The binder covers a mostly helical surface of a core-binding (CB) domain-containing protein from Eubacteriales, where aromatic and aliphatic side chains lie among polar and basic ones. It is a minibinder of 63 residues with three helices. All structures and effects on binding described here are computer predictions, not laboratory measurements.

Target sequence: MIKSDDMTVNKLIEQYLDLKTNLAVSTKENYTHIYEKNIKDTKLGKSKVKDIKKMDIQAFYAYLFTKRNFCRGTIQLYQNILFPAFQMAVDNDIIRKNPCNGCMKEYTRGSMSSTKYPLWILGLKN

Starting binder sequence: QYGSDLSEEEKEEYREFAIKKEGADDDKDVKVLYNIAKDEMKQKGSSAKNVLEYAKAFQKKFD

Initially, binder helix 1 meets target C71 and T74 through K21 and E22, and the following loop pairs D25 with target K37. Helix 2 lies along target T27, N30, Y31, H33, I34 and K37, while helix 3 rests on target C71, R72, G73, Q76 and T108. Each round makes substitutions in the best design so far, called the template, and is judged against it.

In round 1, with K28→R, I36→K and F62→L, the predicted hold on the target loosens sharply. No reliable binding arrangement emerges. Binder I36 normally sits against target N30, Y31 and I34, where a charge is probably unwelcome, and leucine lacks the ring that F62 lays over target R72, G73 and Q76. The template stays.

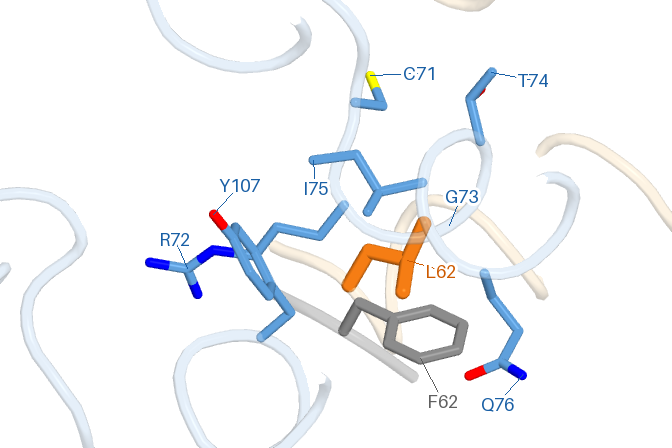
F62→L, overlaid on the template's pose near target R72, G73 and Q76, with old side chains gray, new ones orange and target residues blue. Here and below, any dashes link polar atoms that lie close in one sampled model; a bond that most other predictions lack is treated as absent in the text.

Once round 2's E22→N, D25→P and F58→E are in the sequence, expected affinity is much lower. The complex cannot be modelled with confidence. Proline cannot keep the salt bridge to target K37, and glutamate puts a charge where binder F58 covered target G73 and Q76; either could be costly. None is kept.

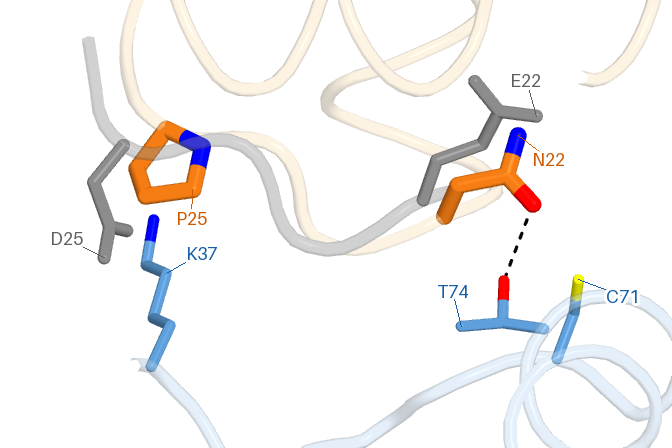
E22→N and D25→P, with target K37, C71 and T74.

With E22→N and L33→Y installed in round 3, the design is predicted to be a far superior binder. Binder N22 hydrogen-bonds to target T74, where glutamate only packed. In helix 2, Y33 retains the leucine's contact with target I34, reaches L77 and hydrogen-bonds to Y78. Tyrosine plausibly suits this site by combining a broad nonpolar face with a polar tip, although the substitutions share the credit. Both enter the template.

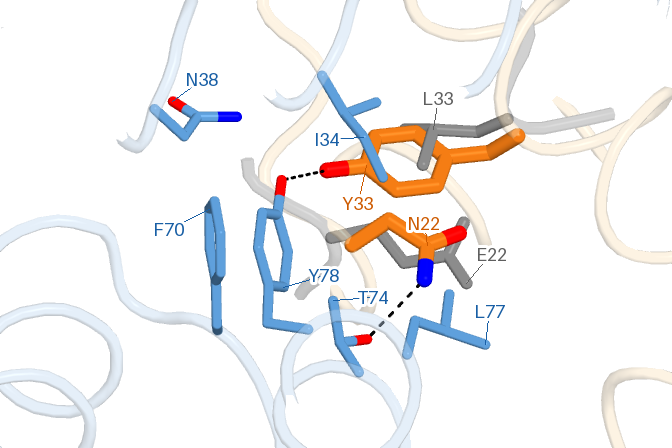
L33→Y and E22→N, with target I34, T74, L77 and Y78.

Introducing G23→S, D39→H and Q59→R in round 4 greatly decreases predicted affinity. The binder's placement becomes uncertain. In the template, loop residue G23 only grazes target R68 and F70, D39 hydrogen-bonds to target T27, and Q59 to target T74 and the G73 backbone. Disturbing these bonds, or a loop shape that needs glycine, could account for the loss. The template stands.

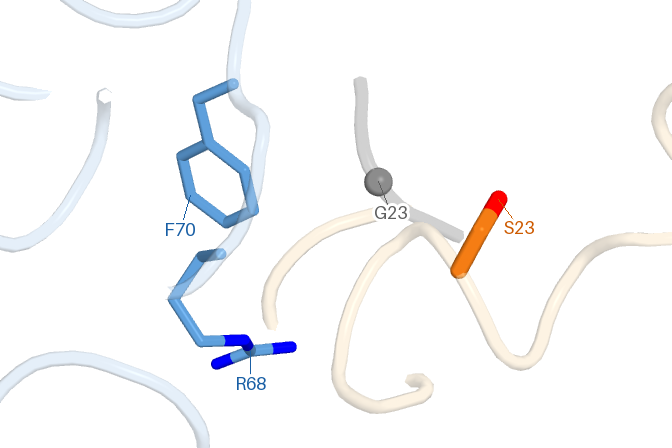
G23→S, overlaid on the template's pose, with target R68 and F70.

V32→I, Y33→R and F62→M, placed in the template in round 5, shift computed binding very unfavorably. No dependable complex results. The variant gives up the binder's aromatic rings over target I34 and L77 and over target R72 and G73, and flexible side chains probably replace them poorly. It is set aside.

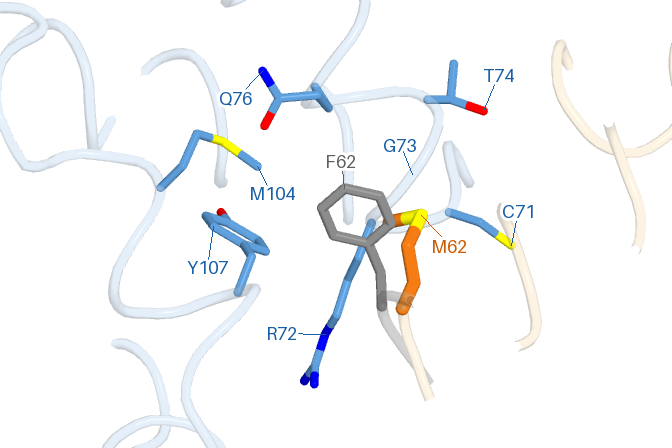
F62→M, overlaid on the template's pose, with target R72, G73, Q76 and Y107.

Round 6 tries K20→L, V32→M and Q59→Y, and modelled binding drops steeply. Binder position 20 remains marginal, while M32 trades target N30 for I34. Y59 loses the glutamine's hydrogen bonds to target G73 and T74. The binder also moves, and its Y33 separates from target I34 and loses the bond to Y78. The bulkier residues may prevent close seating, and all are dropped.

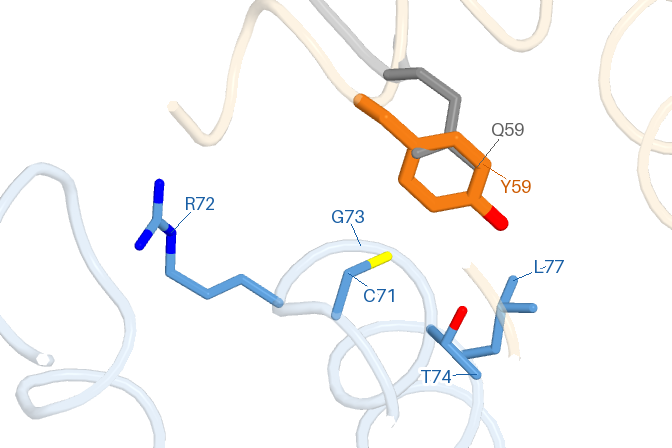
Q59→Y, with target C71, G73, T74 and L77.

With N22→D, K28→E and Y33→L in round 7, the binder's modelled hold weakens greatly. Binder D22 still bonds to target T74, and E28 still lies against target H33. L33, however, keeps target I34 but loses L77 and Y78. This supports a role for the tyrosine, though the added negative charges may also matter. The template is retained.

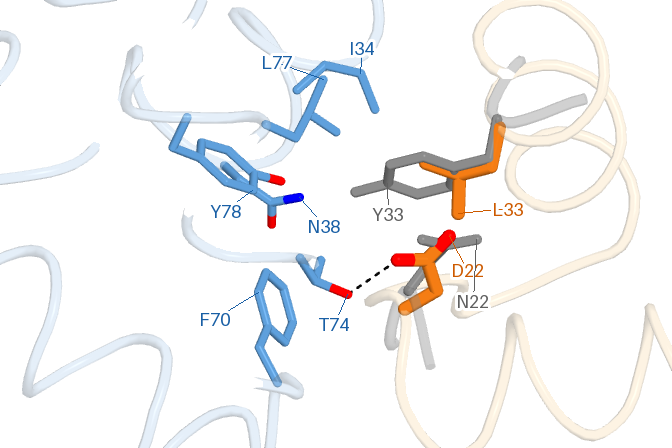
Y33→L and N22→D, with target I34, T74, L77 and Y78.

Once V32→A, Q43→E and K44→D are present in round 8, predicted affinity is higher. In helix 2, A32 touches target N30 and H33 as valine did, while E43 and D44 make no lasting contact. Binder E40 gains a hydrogen bond to target Y31, and F62 leaves target Y107. Closer seating or a better charge match to this basic surface is conceivable, but the contacts do not settle the cause. This variant becomes the template.

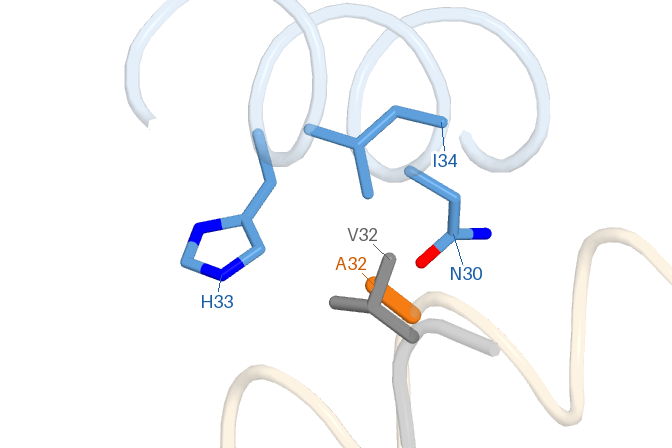
V32→A, with target N30, H33 and I34.

With Y33→L, K60→E and F62→Y installed in round 9, the design is expected to be a far inferior binder. Its position is unresolved. Binder K60 has no stable target partner, so the likelier causes are removal of the tyrosine that bonds to target Y78 and addition of a hydroxyl to the ring over target R72 and G73. Nothing is carried forward.

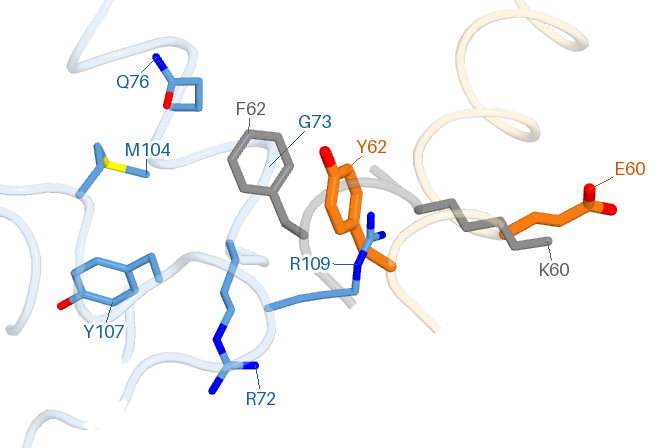
F62→Y and K60→E, overlaid on the template's pose, with target R72, G73, Q76 and R109.

Introducing D25→L, F58→Y and D63→G in round 10 sharply reduces computed affinity. No trustworthy pose is found. Leucine cannot form binder D25's salt bridges to target K37 and R68, and tyrosine adds a polar group where F58 meets target G73, Q76 and L77. Binder D63 only brushes target R109. Their separate effects are unknown, and the template stays.

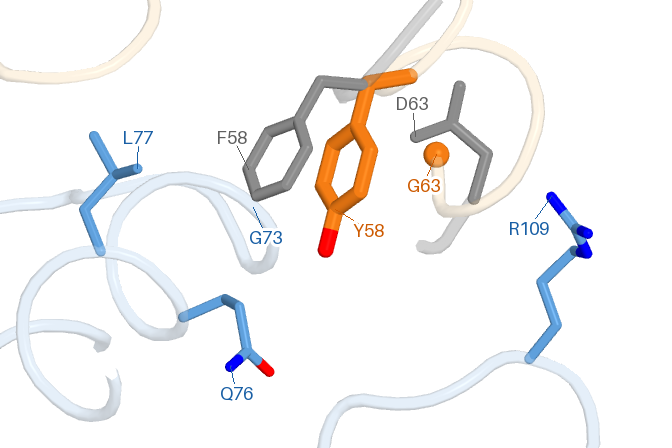
F58→Y and D63→G, overlaid on the template's pose, with target G73, Q76, L77 and R109.

In round 11, placing N22→D, G23→K and F58→M in the template moves predicted binding strongly in the unfavorable direction. The binder again lacks a definite placement. The changes put a charge beside target T74, replace the loop glycine and remove the ring against target G73, Q76 and L77. Any could contribute, and none is adopted.

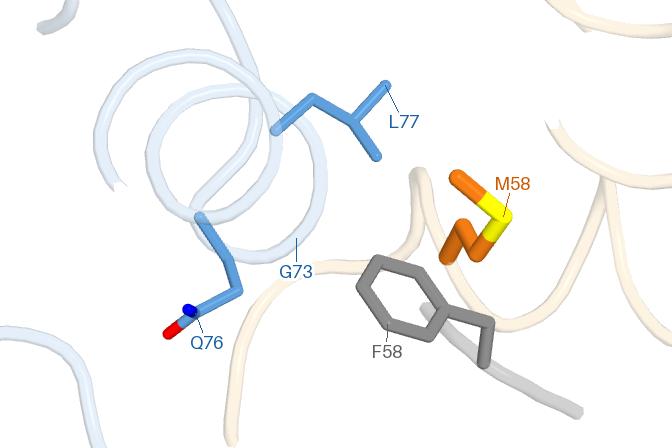
F58→M, overlaid on the template's pose, with target G73, Q76 and L77.

Round 12 tries D25→E, D39→F and E40→Q, and modelled binding rises. Binder E25 preserves the salt bridges to target K37 and R68, and D26 gains one to K37. In helix 2, F39 exchanges a hydrogen bond to target T27 for packing against L23, T27, Y31 and W120. Binder Q40 loses the bond to target Y31 but meets W120. Covering this largely nonpolar patch with a ring is the likeliest benefit. All three join the template.

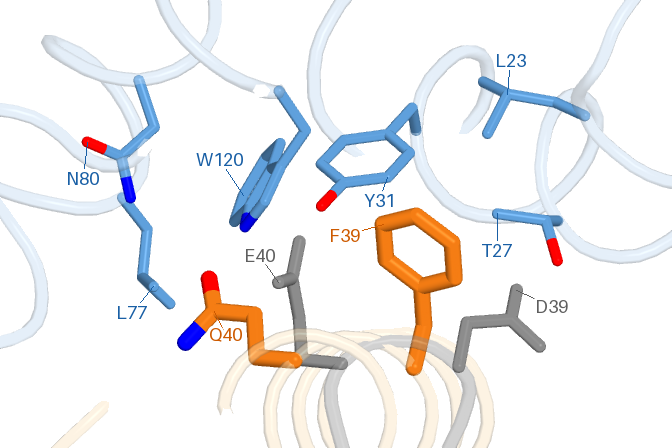
D39→F and E40→Q, with target L23, T27, Y31 and W120.

With K28→A, K31→D and Q40→E in round 13, the predicted hold is essentially unchanged. Binder A28 nearly loses target H33, position 31 stays peripheral, and E40 swaps target W120 for the earlier bond to Y31. Binder N35 also loses a hydrogen bond to target N30. These contacts seem dispensable or interchangeable, and the template is kept.

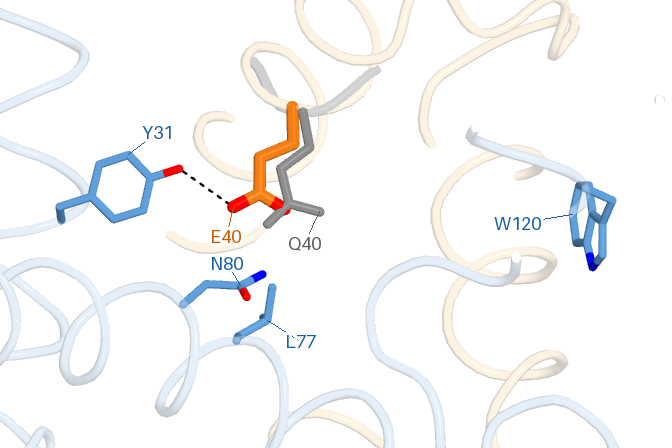
Q40→E, with target Y31 and W120.

Once round 14's G23→A and D29→E are in place, expected affinity is far lower. No convincing complex is obtained. Binder D29 hydrogen-bonds to target H33 and pairs with K37, a geometry that a longer acid may miss. Alternatively, even a methyl group at binder position 23 may strain the loop. Neither is kept.

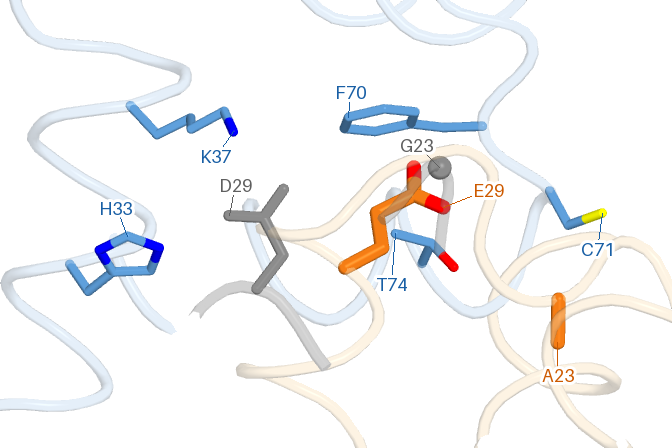
D29→E and G23→A, overlaid on the template's pose, with target H33, K37 and F70.

With N22→D and F62→Y installed in round 15, the model indicates a much poorer binder. Binder D22 keeps the bond to target T74. Y62 stays on target R72, G73 and Q76 but loses T108 and M112, while binder F39 and F58 lose target W120 and L77, respectively. The hydroxyl may unsettle the packing, although an effect of D22 is not excluded. The template stands.

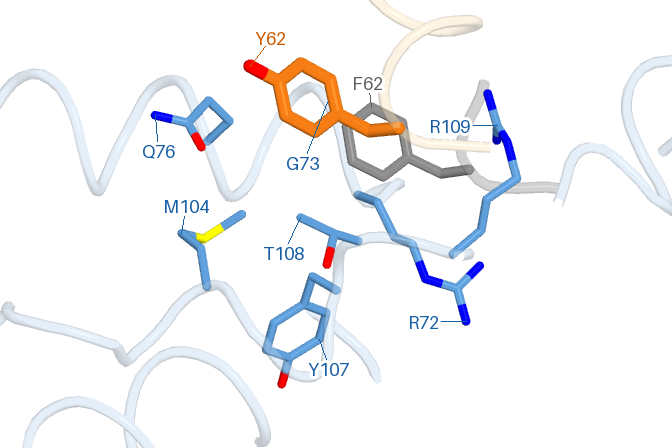
F62→Y, with target R72, G73, Q76 and T108.

Introducing F39→Y, E43→K and F62→Q in round 16 lowers predicted affinity substantially. Binder Y39 loses target Y31 and W120, K43 leaves W120, and Q62 retains only target R72 and G73. Binder Q59 also loses its bond to target T74. More polar residues appear to cover both phenylalanine sites poorly, and the variant is discarded.

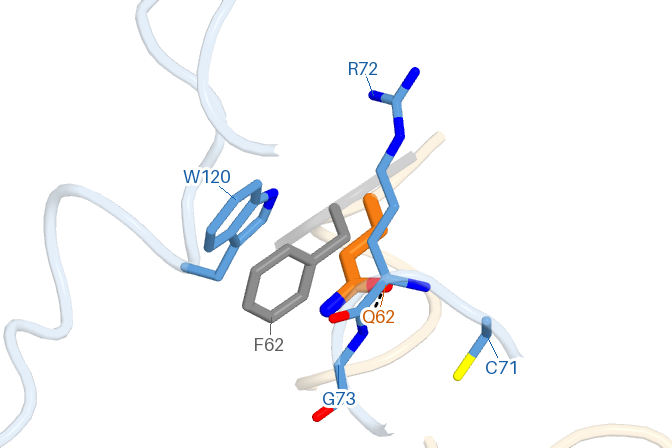
F62→Q, with the template overlaid on the new pose, beside target C71, R72 and G73.

G23→W and D63→Y, placed in the template in round 17, shift expected binding markedly for the worse. The pose is undetermined. Binder D63 bonds to target R109 through its backbone, which tyrosine could in principle preserve. Replacing the loop glycine near target F70 is therefore suspect, though the lost charge may count too. The template stays.

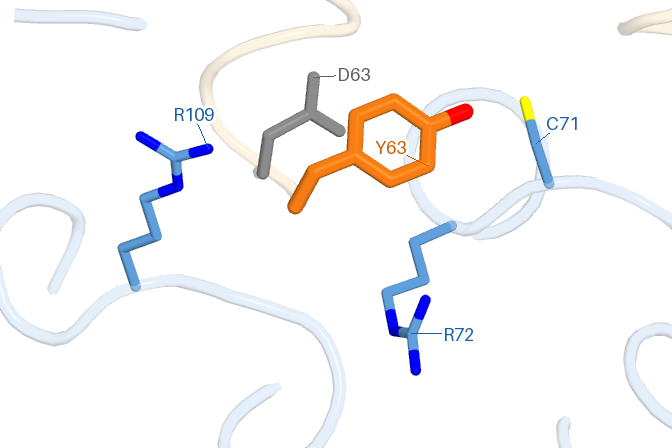
D63→Y, with target C71, R72 and R109.

Round 18 tries E25→K and E43→R, and modelled binding holds about steady. Binder K25 gives up the salt bridges to target K37 and R68 and brings a like charge near R68. Binder R43 and F39 both lose target W120. The contacts do not explain this tolerance, which suggests these interactions are not essential. The template is retained.

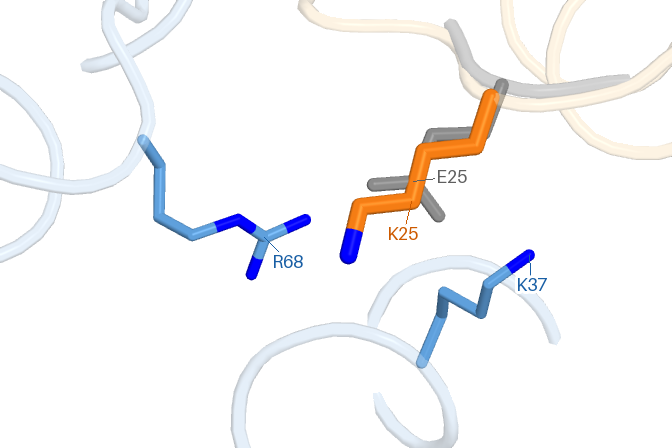
E25→K, with target K37 and R68.

With K28→H, I36→L and F39→Y in round 19, the computed hold loosens greatly. Binder H28 and Y39 keep their predecessors' partners. L36 loses target I34, and binder A32 moves from target N30 to I34. Altered branching at position 36 or the hydroxyl at 39 may impair the fit, but these modest contact changes leave so large a loss unexplained. None is adopted.

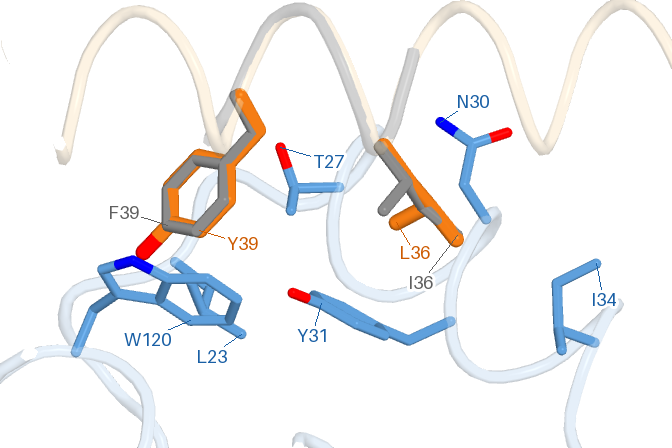
F39→Y and I36→L, with target L23, Y31, I34 and W120.

The best design overall is that of round 12, carrying E22→N, D25→E, V32→A, L33→Y, D39→F, E40→Q, Q43→E and K44→D. Its interface is modelled with confidence, and it is predicted to bind far better than the starting design.

Final binder sequence: QYGSDLSEEEKEEYREFAIKKNGAEDDKDVKAYYNIAKFQMKEDGSSAKNVLEYAKAFQKKFD

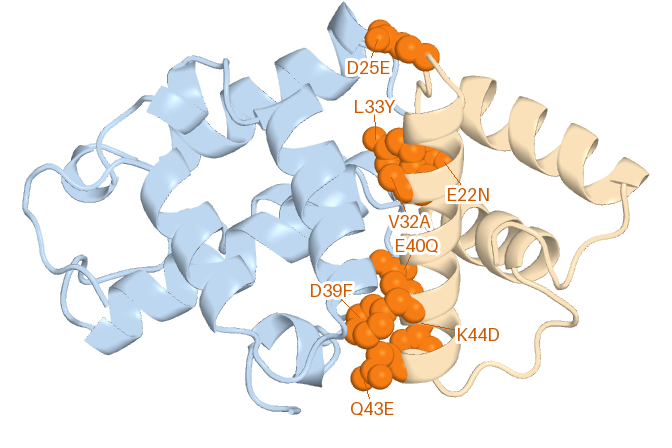
The final complex, with the target pale blue, the binder pale orange and side chains that differ from the start as orange spheres.

Because substitutions are always tested together, preferences at single positions remain inferences. The predictions favor a nonpolar and aromatic core. On binder helix 2, this means tyrosine at 33 for target I34, L77 and Y78, isoleucine at 36 for target N30, Y31 and I34, and phenylalanine at 39 for the patch around target L23 and Y31, with small alanine at 32. On helix 3, it means phenylalanines at 58 and 62 over target G73, Q76 and their neighbors.

Around this core, the predictions favor short or neutral hydrogen-bonding side chains: binder N22 for target T74, D29 for target H33 and K37, and Q59 for target G73 and T74. Binder K21, never varied, supplies backbone bonds to target C71 and T74. Binder positions 25, 28, 31, 40 and 43 appear more permissive. The changes to avoid, on these predictions, are replacing binder G23, putting aspartate at 22, adding bulk at 32 or 59, and exchanging the core residues, even phenylalanine for tyrosine.